Researcher: The target is an HPt domain-containing protein from Janthinobacterium, possibly just one domain of it: MTQSYLMIAPPVLLAATGDDRELFCSLSQTFLDTAPALLARLEQAAGAGALTAFVHACHTLRGTTMLLGGHELSALLAELERQARRGEPPGAAPLQQVARLFALTCEEVRLSIANFQDIQ

The starting design is a 92-residue minibinder: MLSEEEIEDAILAFGILLALKPPKNESEERIFLRFLRSLARSASLSPAEMREILRKAYRLFVRRIRANGGLSEEEKEEAIEFFERVLERYEQ

Modelled complex:
Amino acid sequence: MTQSYLMIAPPVLLAATGDDRELFCSLSQTFLDTAPALLARLEQAAGAGALTAFVHACHTLRGTTMLLGGHELSALLAELERQARRGEPPGAAPLQQVARLFALTCEEVRLSIANFQDIQ
Amino acid sequence: MLSEEEIEDAILAFGILLALKPPKNESEERIFLRFLRSLARSASLSPAEMREILRKAYRLFVRRIRANGGLSEEEKEEAIEFFERVLERYEQ
Repeated sequence: MTQSYLMIAPPVLLAATGDDRELFCSLSQTFLDTAPALLARLEQAAGAGALTAFVHACHTLRGTTMLLGGHELSALLAELERQARRGEPPGAAPLQQVARLFALTCEEVRLSIANFQDIQ
Repeated sequence: MLSEEEIEDAILAFGILLALKPPKNESEERIFLRFLRSLARSASLSPAEMREILRKAYRLFVRRIRANGGLSEEEKEEAIEFFERVLERYEQ
């Protein structure tokens, strides 16, 4: 069965877990359960001009998306983190792009859990 | 393959996510412990290399938790104790 992922690369997380499917699903579900709150804090920090909090939220979210194999979202978060460390607040358009890529990432993470639970 | 920096960042990130779920559940400690052990094996890290990575991740974790204005002092203590309990179990 062939499954195409545009936002994530599940083999990255699976390798990090040592091919432990239960752990793969648990870490993936942890992301789904908790990362939306982190995105909300990222957005709140951007709106308040709280650049240190924004950098922290970007760095944390990027740590999870790297392990999910989410190269596009990870790269965008890295760029925004770098700009914020220089004192440059994120613009509205890049923030909207983060939210769009995050939503697509969550959909694919959800699919990856379903695919792994069905594999014999 | 993940670099050591990517491993540190992943440990920090999932440590934060697991610690900030209601930390009253023993299953989060088991998940994080299994993750740390699997990661060390899959990345072929020696015990000494993994200890150094964990020390770096823990120091940054504590700084991030203490700087988090959305947490009460009790919530900060619980999150830090969560990571510490996992480290103790990792090293036996």

Where does it sit?

Modeller: On a mostly helical face. Binder helix 1 lies across target Leu27, Thr30, Thr34 and the stretch from His59 to Leu67. Helix 2 covers target Ala15 through Leu27, and helix 3 reaches target His56, His59 and Thr60. All structures and binding outcomes here are computed, not measured.

Researcher: Each candidate mutates the parent sequence, meaning the best binder so far. What does A13V+N68H do?

Modeller: Computed binding goes down sharply. Val13 in helix 1 meets target Thr60, Gly63 and Thr64, as alanine does, and loop residue His68 leans more on target Arg41. But binder Asp9 loses its hydrogen bond to target His59, and binder Phe14 leaves target Thr64. Branched valine may wedge the helices apart.

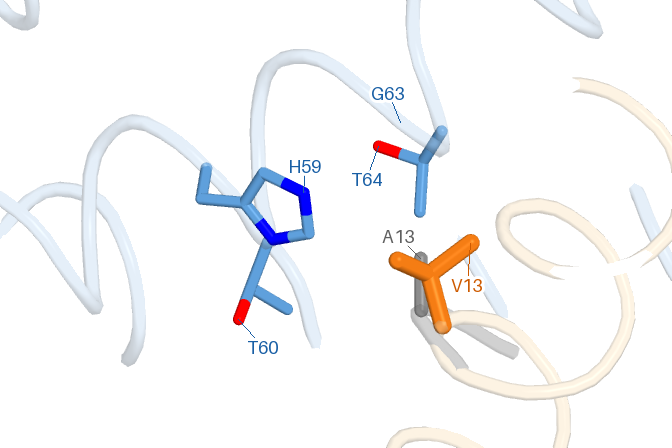
A13V near target His59, Thr60, Gly63 and Thr64, with the old side chain gray, the new one orange and target residues blue. Each close-up shows one of several predicted models, with close polar atoms joined by dashes; the text goes by what most predictions agree on, which may be fewer bonds.

Researcher: And F35S+S38D, in helix 2?

Modeller: It ranks far worse, with no reliable placement on the target. The parent's Phe35 covers target Leu23, Leu27 and Leu67, and its Ser38 hydrogen-bonds to the backbone of target Thr17. Serine probably leaves those leucines uncovered, while aspartate may repel target Asp20.

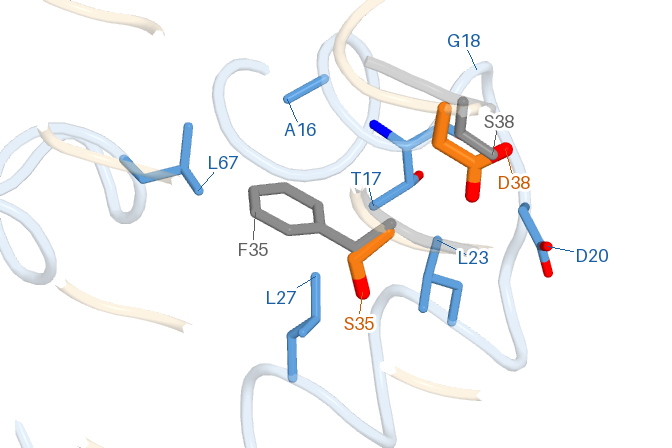
F35S+S38D, laid onto the earlier design's pose, near target Thr17, Asp20, Leu23, Leu27 and Leu67.

Researcher: What about L12W+F35Y?

Modeller: This is expected to be a much weaker binder, and its pose is uncertain. Tyrosine might push a hydroxyl among the target leucines, or tryptophan might be too bulky where binder Leu12 only grazes target His59.

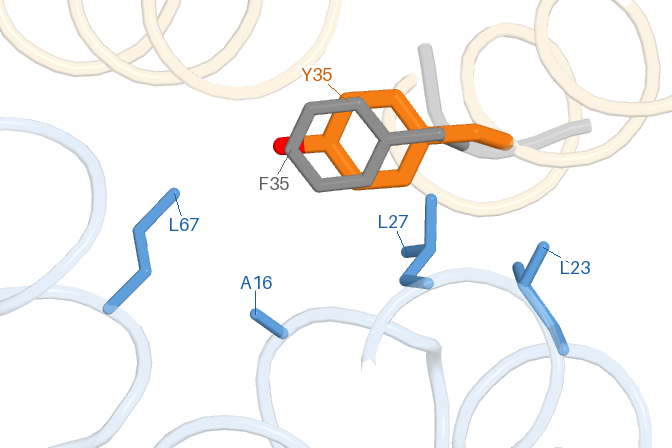
F35Y beside target Ala16, Leu23, Leu27 and Leu67.

Researcher: How does F14V+L18Y fare, in helix 1?

Modeller: The modelled interaction gets weaker. Binder Phe14 rests against target Leu27, Thr64 and Leu67, whereas valine hardly reaches the leucines. Tyr18 keeps leucine's contact with target Thr30, adds Leu27, and hydrogen-bonds to Thr30 and the Ser26 backbone. Those gains apparently cannot offset the lost ring.

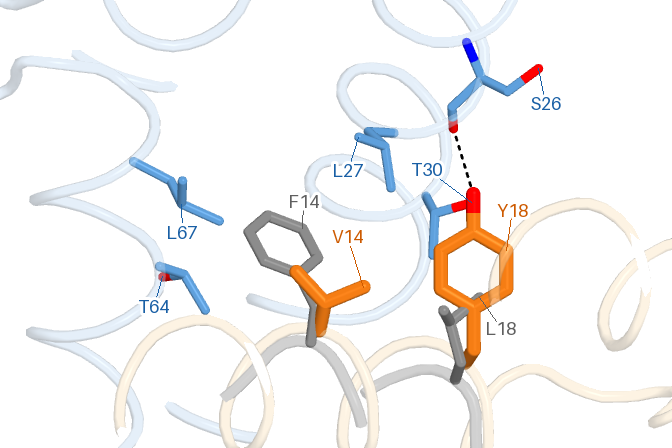
F14V+L18Y with target Ser26, Leu27, Thr30, Thr64 and Leu67.

Researcher: And L60E+R64Y, in helix 3?

Modeller: Computed binding is about unchanged. Binder position 60 makes no lasting target contact either way. Binder Arg64 touches target His56 and hydrogen-bonds to His59 and Thr60; tyrosine instead bonds to target Arg41 and lies against Thr60, perhaps an even trade.

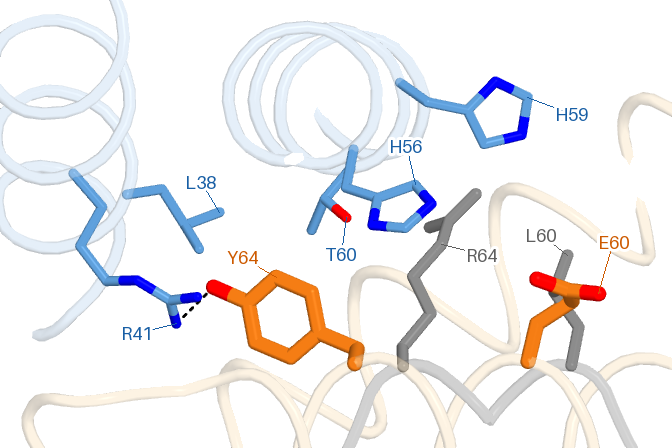
L60E+R64Y near target Arg41, His56, His59 and Thr60.

Researcher: What happens with A13Q+R64G?

Modeller: It ranks much worse. Gln13 keeps alanine's neighbours, but Gly64 gives up arginine's hydrogen bonds. Binder Glu6, Asp9 and Phe14 also lose target Met66, His59 and Thr64, respectively. The resemblance to the Val13 candidate suggests crowding, though glycine could also destabilize helix 3.

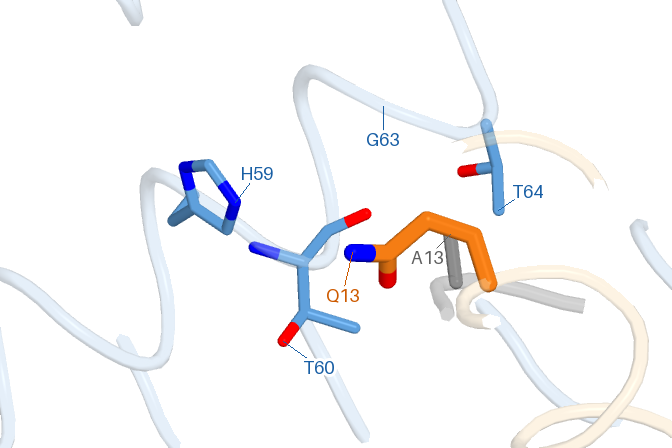
A13Q facing target His59, Thr60, Gly63 and Thr64.

Researcher: How about I31L+R34Y, in helix 2?

Modeller: Computed binding goes down. Leu31 adds target Leu27 to isoleucine's Ser26 contact. Tyr34 replaces arginine's salt bridges to target Asp20 and Glu22 with a hydrogen bond to Asp20. Binder Phe35 loses target Leu23 and binder Ser38 its backbone bond, so the helix may sit less well.

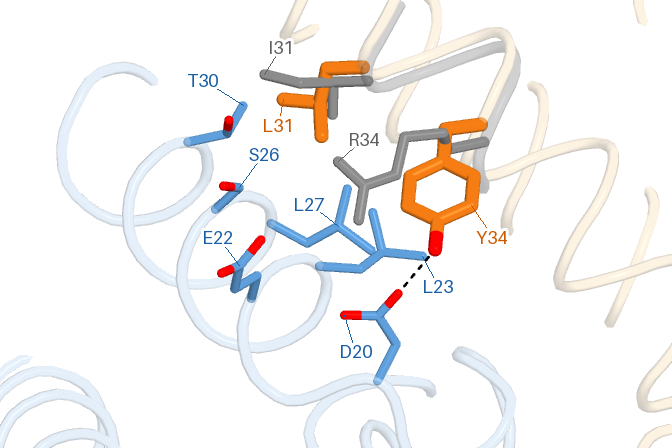
I31L+R34Y near target Asp20, Glu22, Leu23, Ser26 and Leu27.

Researcher: And E6K+R64Y?

Modeller: The prediction is for a weaker binder. Lys6 in helix 1 touches target Met66 as glutamate does, and Tyr64 again bonds to target Arg41. Since R64Y is tolerated alongside L60E, suspicion falls on the charge reversal, though the contacts show no clear cause.

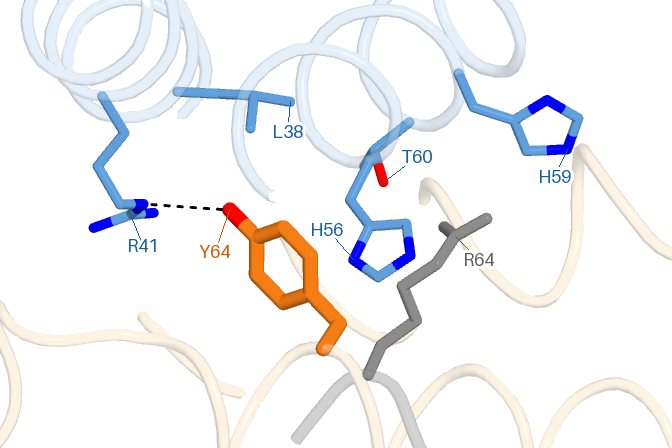
R64Y near target Arg41, His56, His59 and Thr60.

Researcher: What does R63E+G70D give?

Modeller: It ranks better and becomes the parent sequence. Binder position 63, in helix 3, has no persistent target contact before or after. In the loop, Asp70 forms a salt bridge to target Arg41, where glycine offers no steady contact. That charge pair is the likeliest explanation, although Glu63 may contribute.

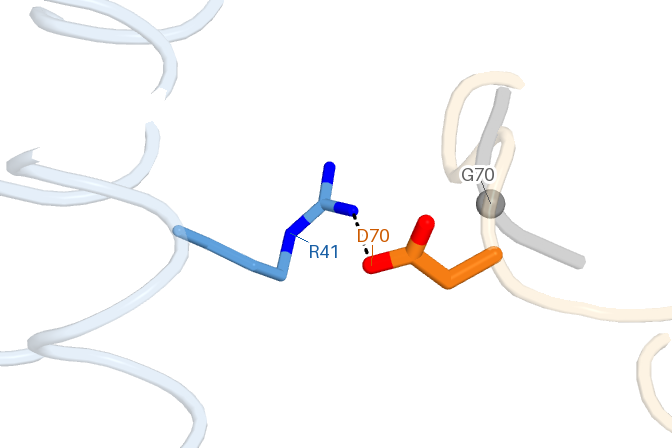
G70D beside target Arg41.

Researcher: What about D9S+A13H?

Modeller: The modelled interaction gets far weaker. Ser9 lacks aspartate's hydrogen bond to target His59, and His13 contacts target His59 and Thr60 instead of Thr60 and Gly63. The ring probably cannot fit where alanine does, but either mutation could matter.

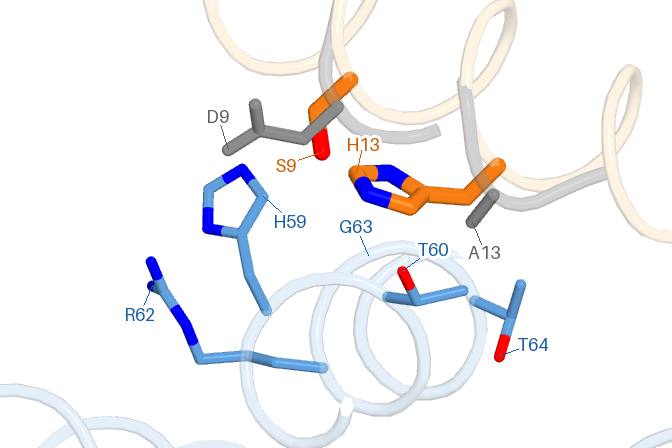
D9S+A13H near target His59, Thr60, Gly63 and Thr64.

Researcher: And S38L+D70Y?

Modeller: Computed binding drops steeply. Tyr70 still touches target Arg41, but without the salt bridge. Leu38 loses serine's bond to the target Thr17 backbone and brings a nonpolar group against target Asp20. Both plausibly cost something.

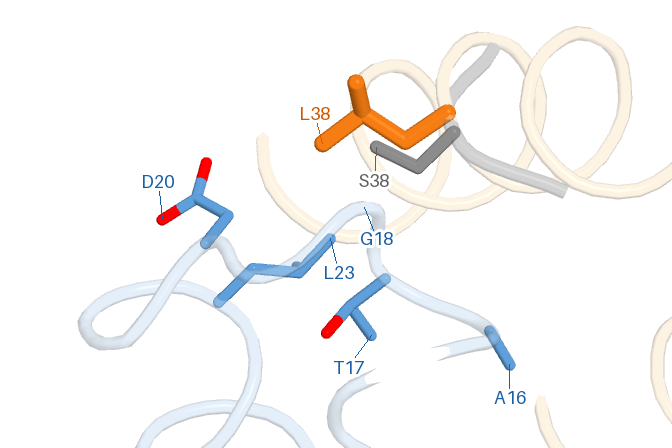
S38L near target Thr17, Gly18, Asp20 and Leu23.

Researcher: How does A13G+L18F do?

Modeller: It is expected to be a stronger binder, so both mutations join the parent sequence. Gly13 only brushes target Thr60 and Thr64, while Phe18 covers target Leu27 as well as Thr30. Binder Leu17 gains target Phe31 and Ala35, plus a backbone hydrogen bond to Thr34, though binder Phe35 loses target Leu23. Glycine may let helix 1 settle closer while the ring buries more surface; their shares cannot be separated.

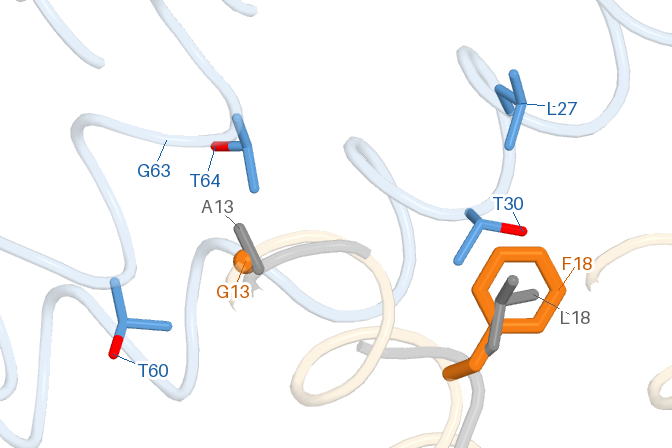
A13G+L18F with target Leu27, Thr30, Thr60, Gly63 and Thr64.

Researcher: What about L17K+R34N?

Modeller: This ranks far worse, and no dependable pose emerges. The parent's Leu17 nestles among target Phe31, Thr34, Ala35 and Thr64, where burying lysine's charge is probably costly. Asparagine also lacks the charge for binder Arg34's salt bridges.

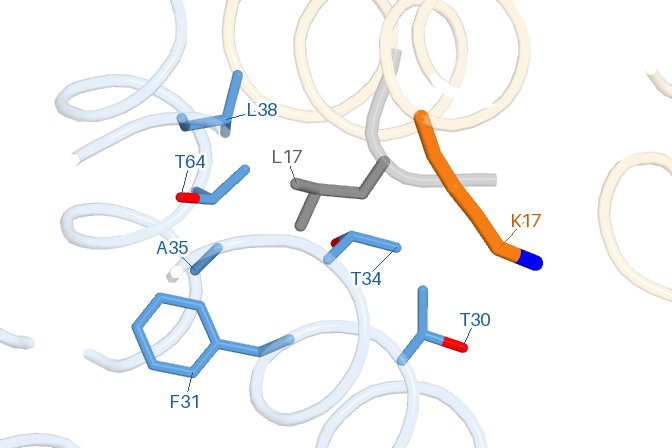
L17K among target Phe31, Thr34, Ala35, Leu38 and Thr64.

Researcher: And F35L+S42Q?

Modeller: The ranking hardly moves. Leu35 keeps target Leu27 but loses Leu67. Gln42, also in helix 2, trades serine's bonds to the target Ala15 and Ala16 backbone for contact with Ala16 and Gly18. Binder Asp9 gains a salt bridge to target Arg62, which may compensate. A smaller nonpolar residue seems acceptable at binder position 35.

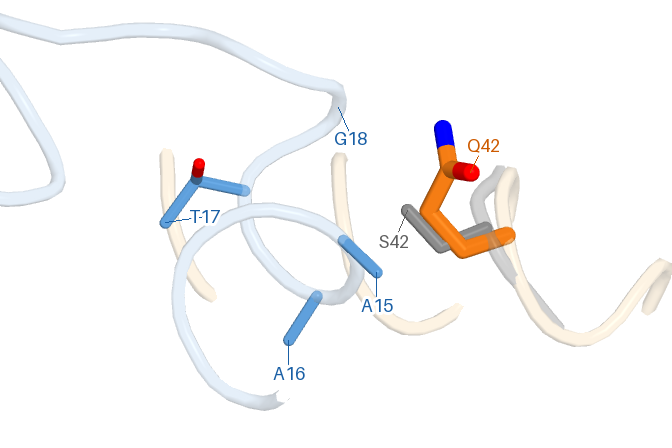
S42Q near target Ala15, Ala16, Thr17 and Gly18.

Researcher: What does A10G+I31A do?

Modeller: Computed binding stays about level. Gly10 in helix 1 largely gives up alanine's contact with target Leu67, and Ala31 only skims target Ser26. Binder Phe35 regains target Leu23. Neither original side chain appears essential.

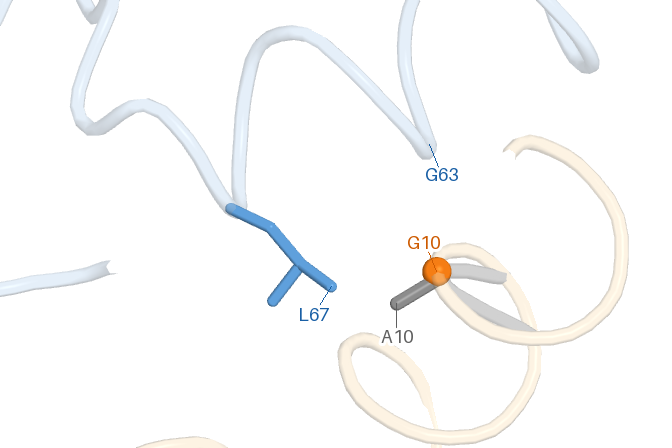
A10G near target Gly63 and Leu67.

Researcher: And E4A+R64Q?

Modeller: It ranks about the same. Binder position 4 stays off the interface. Gln64 preserves arginine's contact with target His56 and bond to Thr60, losing the bond to His59, so positive charge seems unnecessary there.

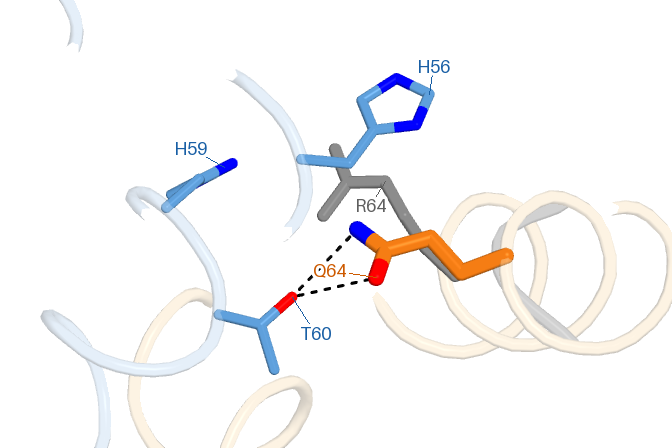
R64Q with target His56, His59 and Thr60.

Researcher: How about A10G+S38Q?

Modeller: The modelled interaction is essentially as strong as before. Gly10 again loosens contact with target Leu67, while Gln38 keeps serine's contact with target Thr17 and adds Leu23. A longer neutral, polar side chain apparently fits here.

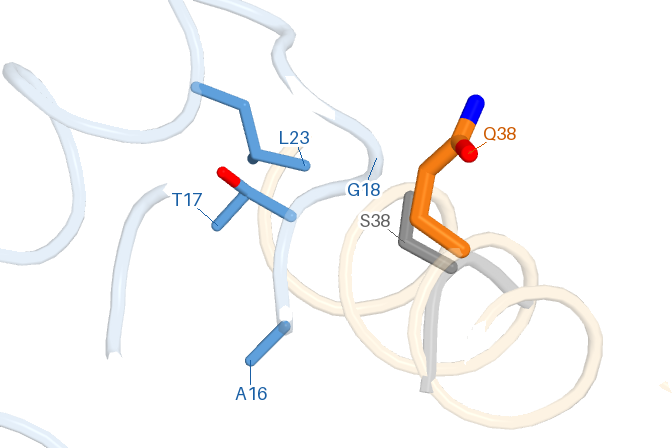
S38Q near target Ala16, Thr17, Gly18 and Leu23.

Researcher: And R34N+L60T?

Modeller: Computed binding shows little change. Asn34 still touches target Leu23 but loses the salt bridges to Asp20 and Glu22, and Thr60 drops leucine's faint contact with target His59. Those bridges look dispensable, which points to Lys17 as the main problem in L17K+R34N.

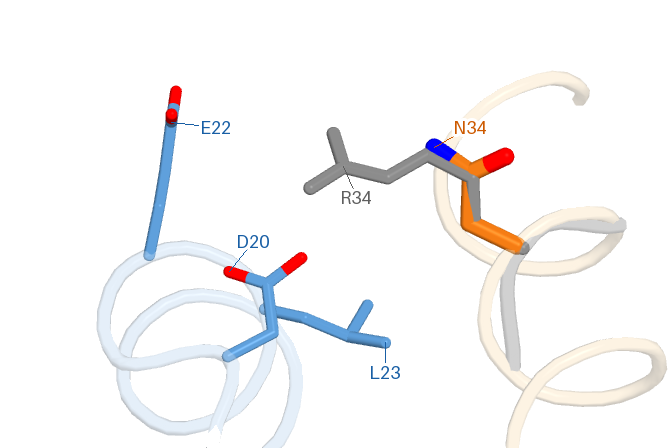
R34N beside target Asp20, Glu22 and Leu23.

Researcher: Which design is best overall?

Modeller: The one carrying A13G+L18F+R63E+G70D, which ranks better than the start and has a confidently predicted interface: MLSEEEIEDAILGFGILFALKPPKNESEERIFLRFLRSLARSASLSPAEMREILRKAYRLFVERIRANGDLSEEEKEEAIEFFERVLERYEQ

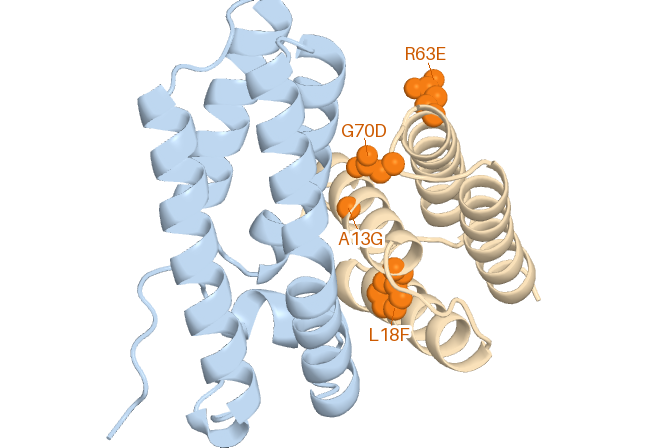
The final complex, with the target pale blue, the binder pale orange and side chains that differ from the start as orange spheres.

Researcher: What does this target want from a binder?

Modeller: The predictions favor a nonpolar centre: binder Phe14 and Phe18 over target Leu27, Leu17 against target Phe31 and Ala35, and phenylalanine or leucine at binder position 35. They favor glycine or alanine at binder position 13, facing target Thr60 through Thr64, and a neutral polar residue at 38.

Around the rim, the best design pairs binder Asp70 with target Arg41, Asp9 with target His59, and Lys21 with target Asp33, the last never varied. Binder positions 10, 31, 42 and 64 look more forgiving, as does 34 with asparagine.

The predictions argue against bulk at binder position 13, a small residue at 14, charge at 17, and serine or tyrosine at 35. Every mutation comes paired with another, so these individual preferences remain inferences.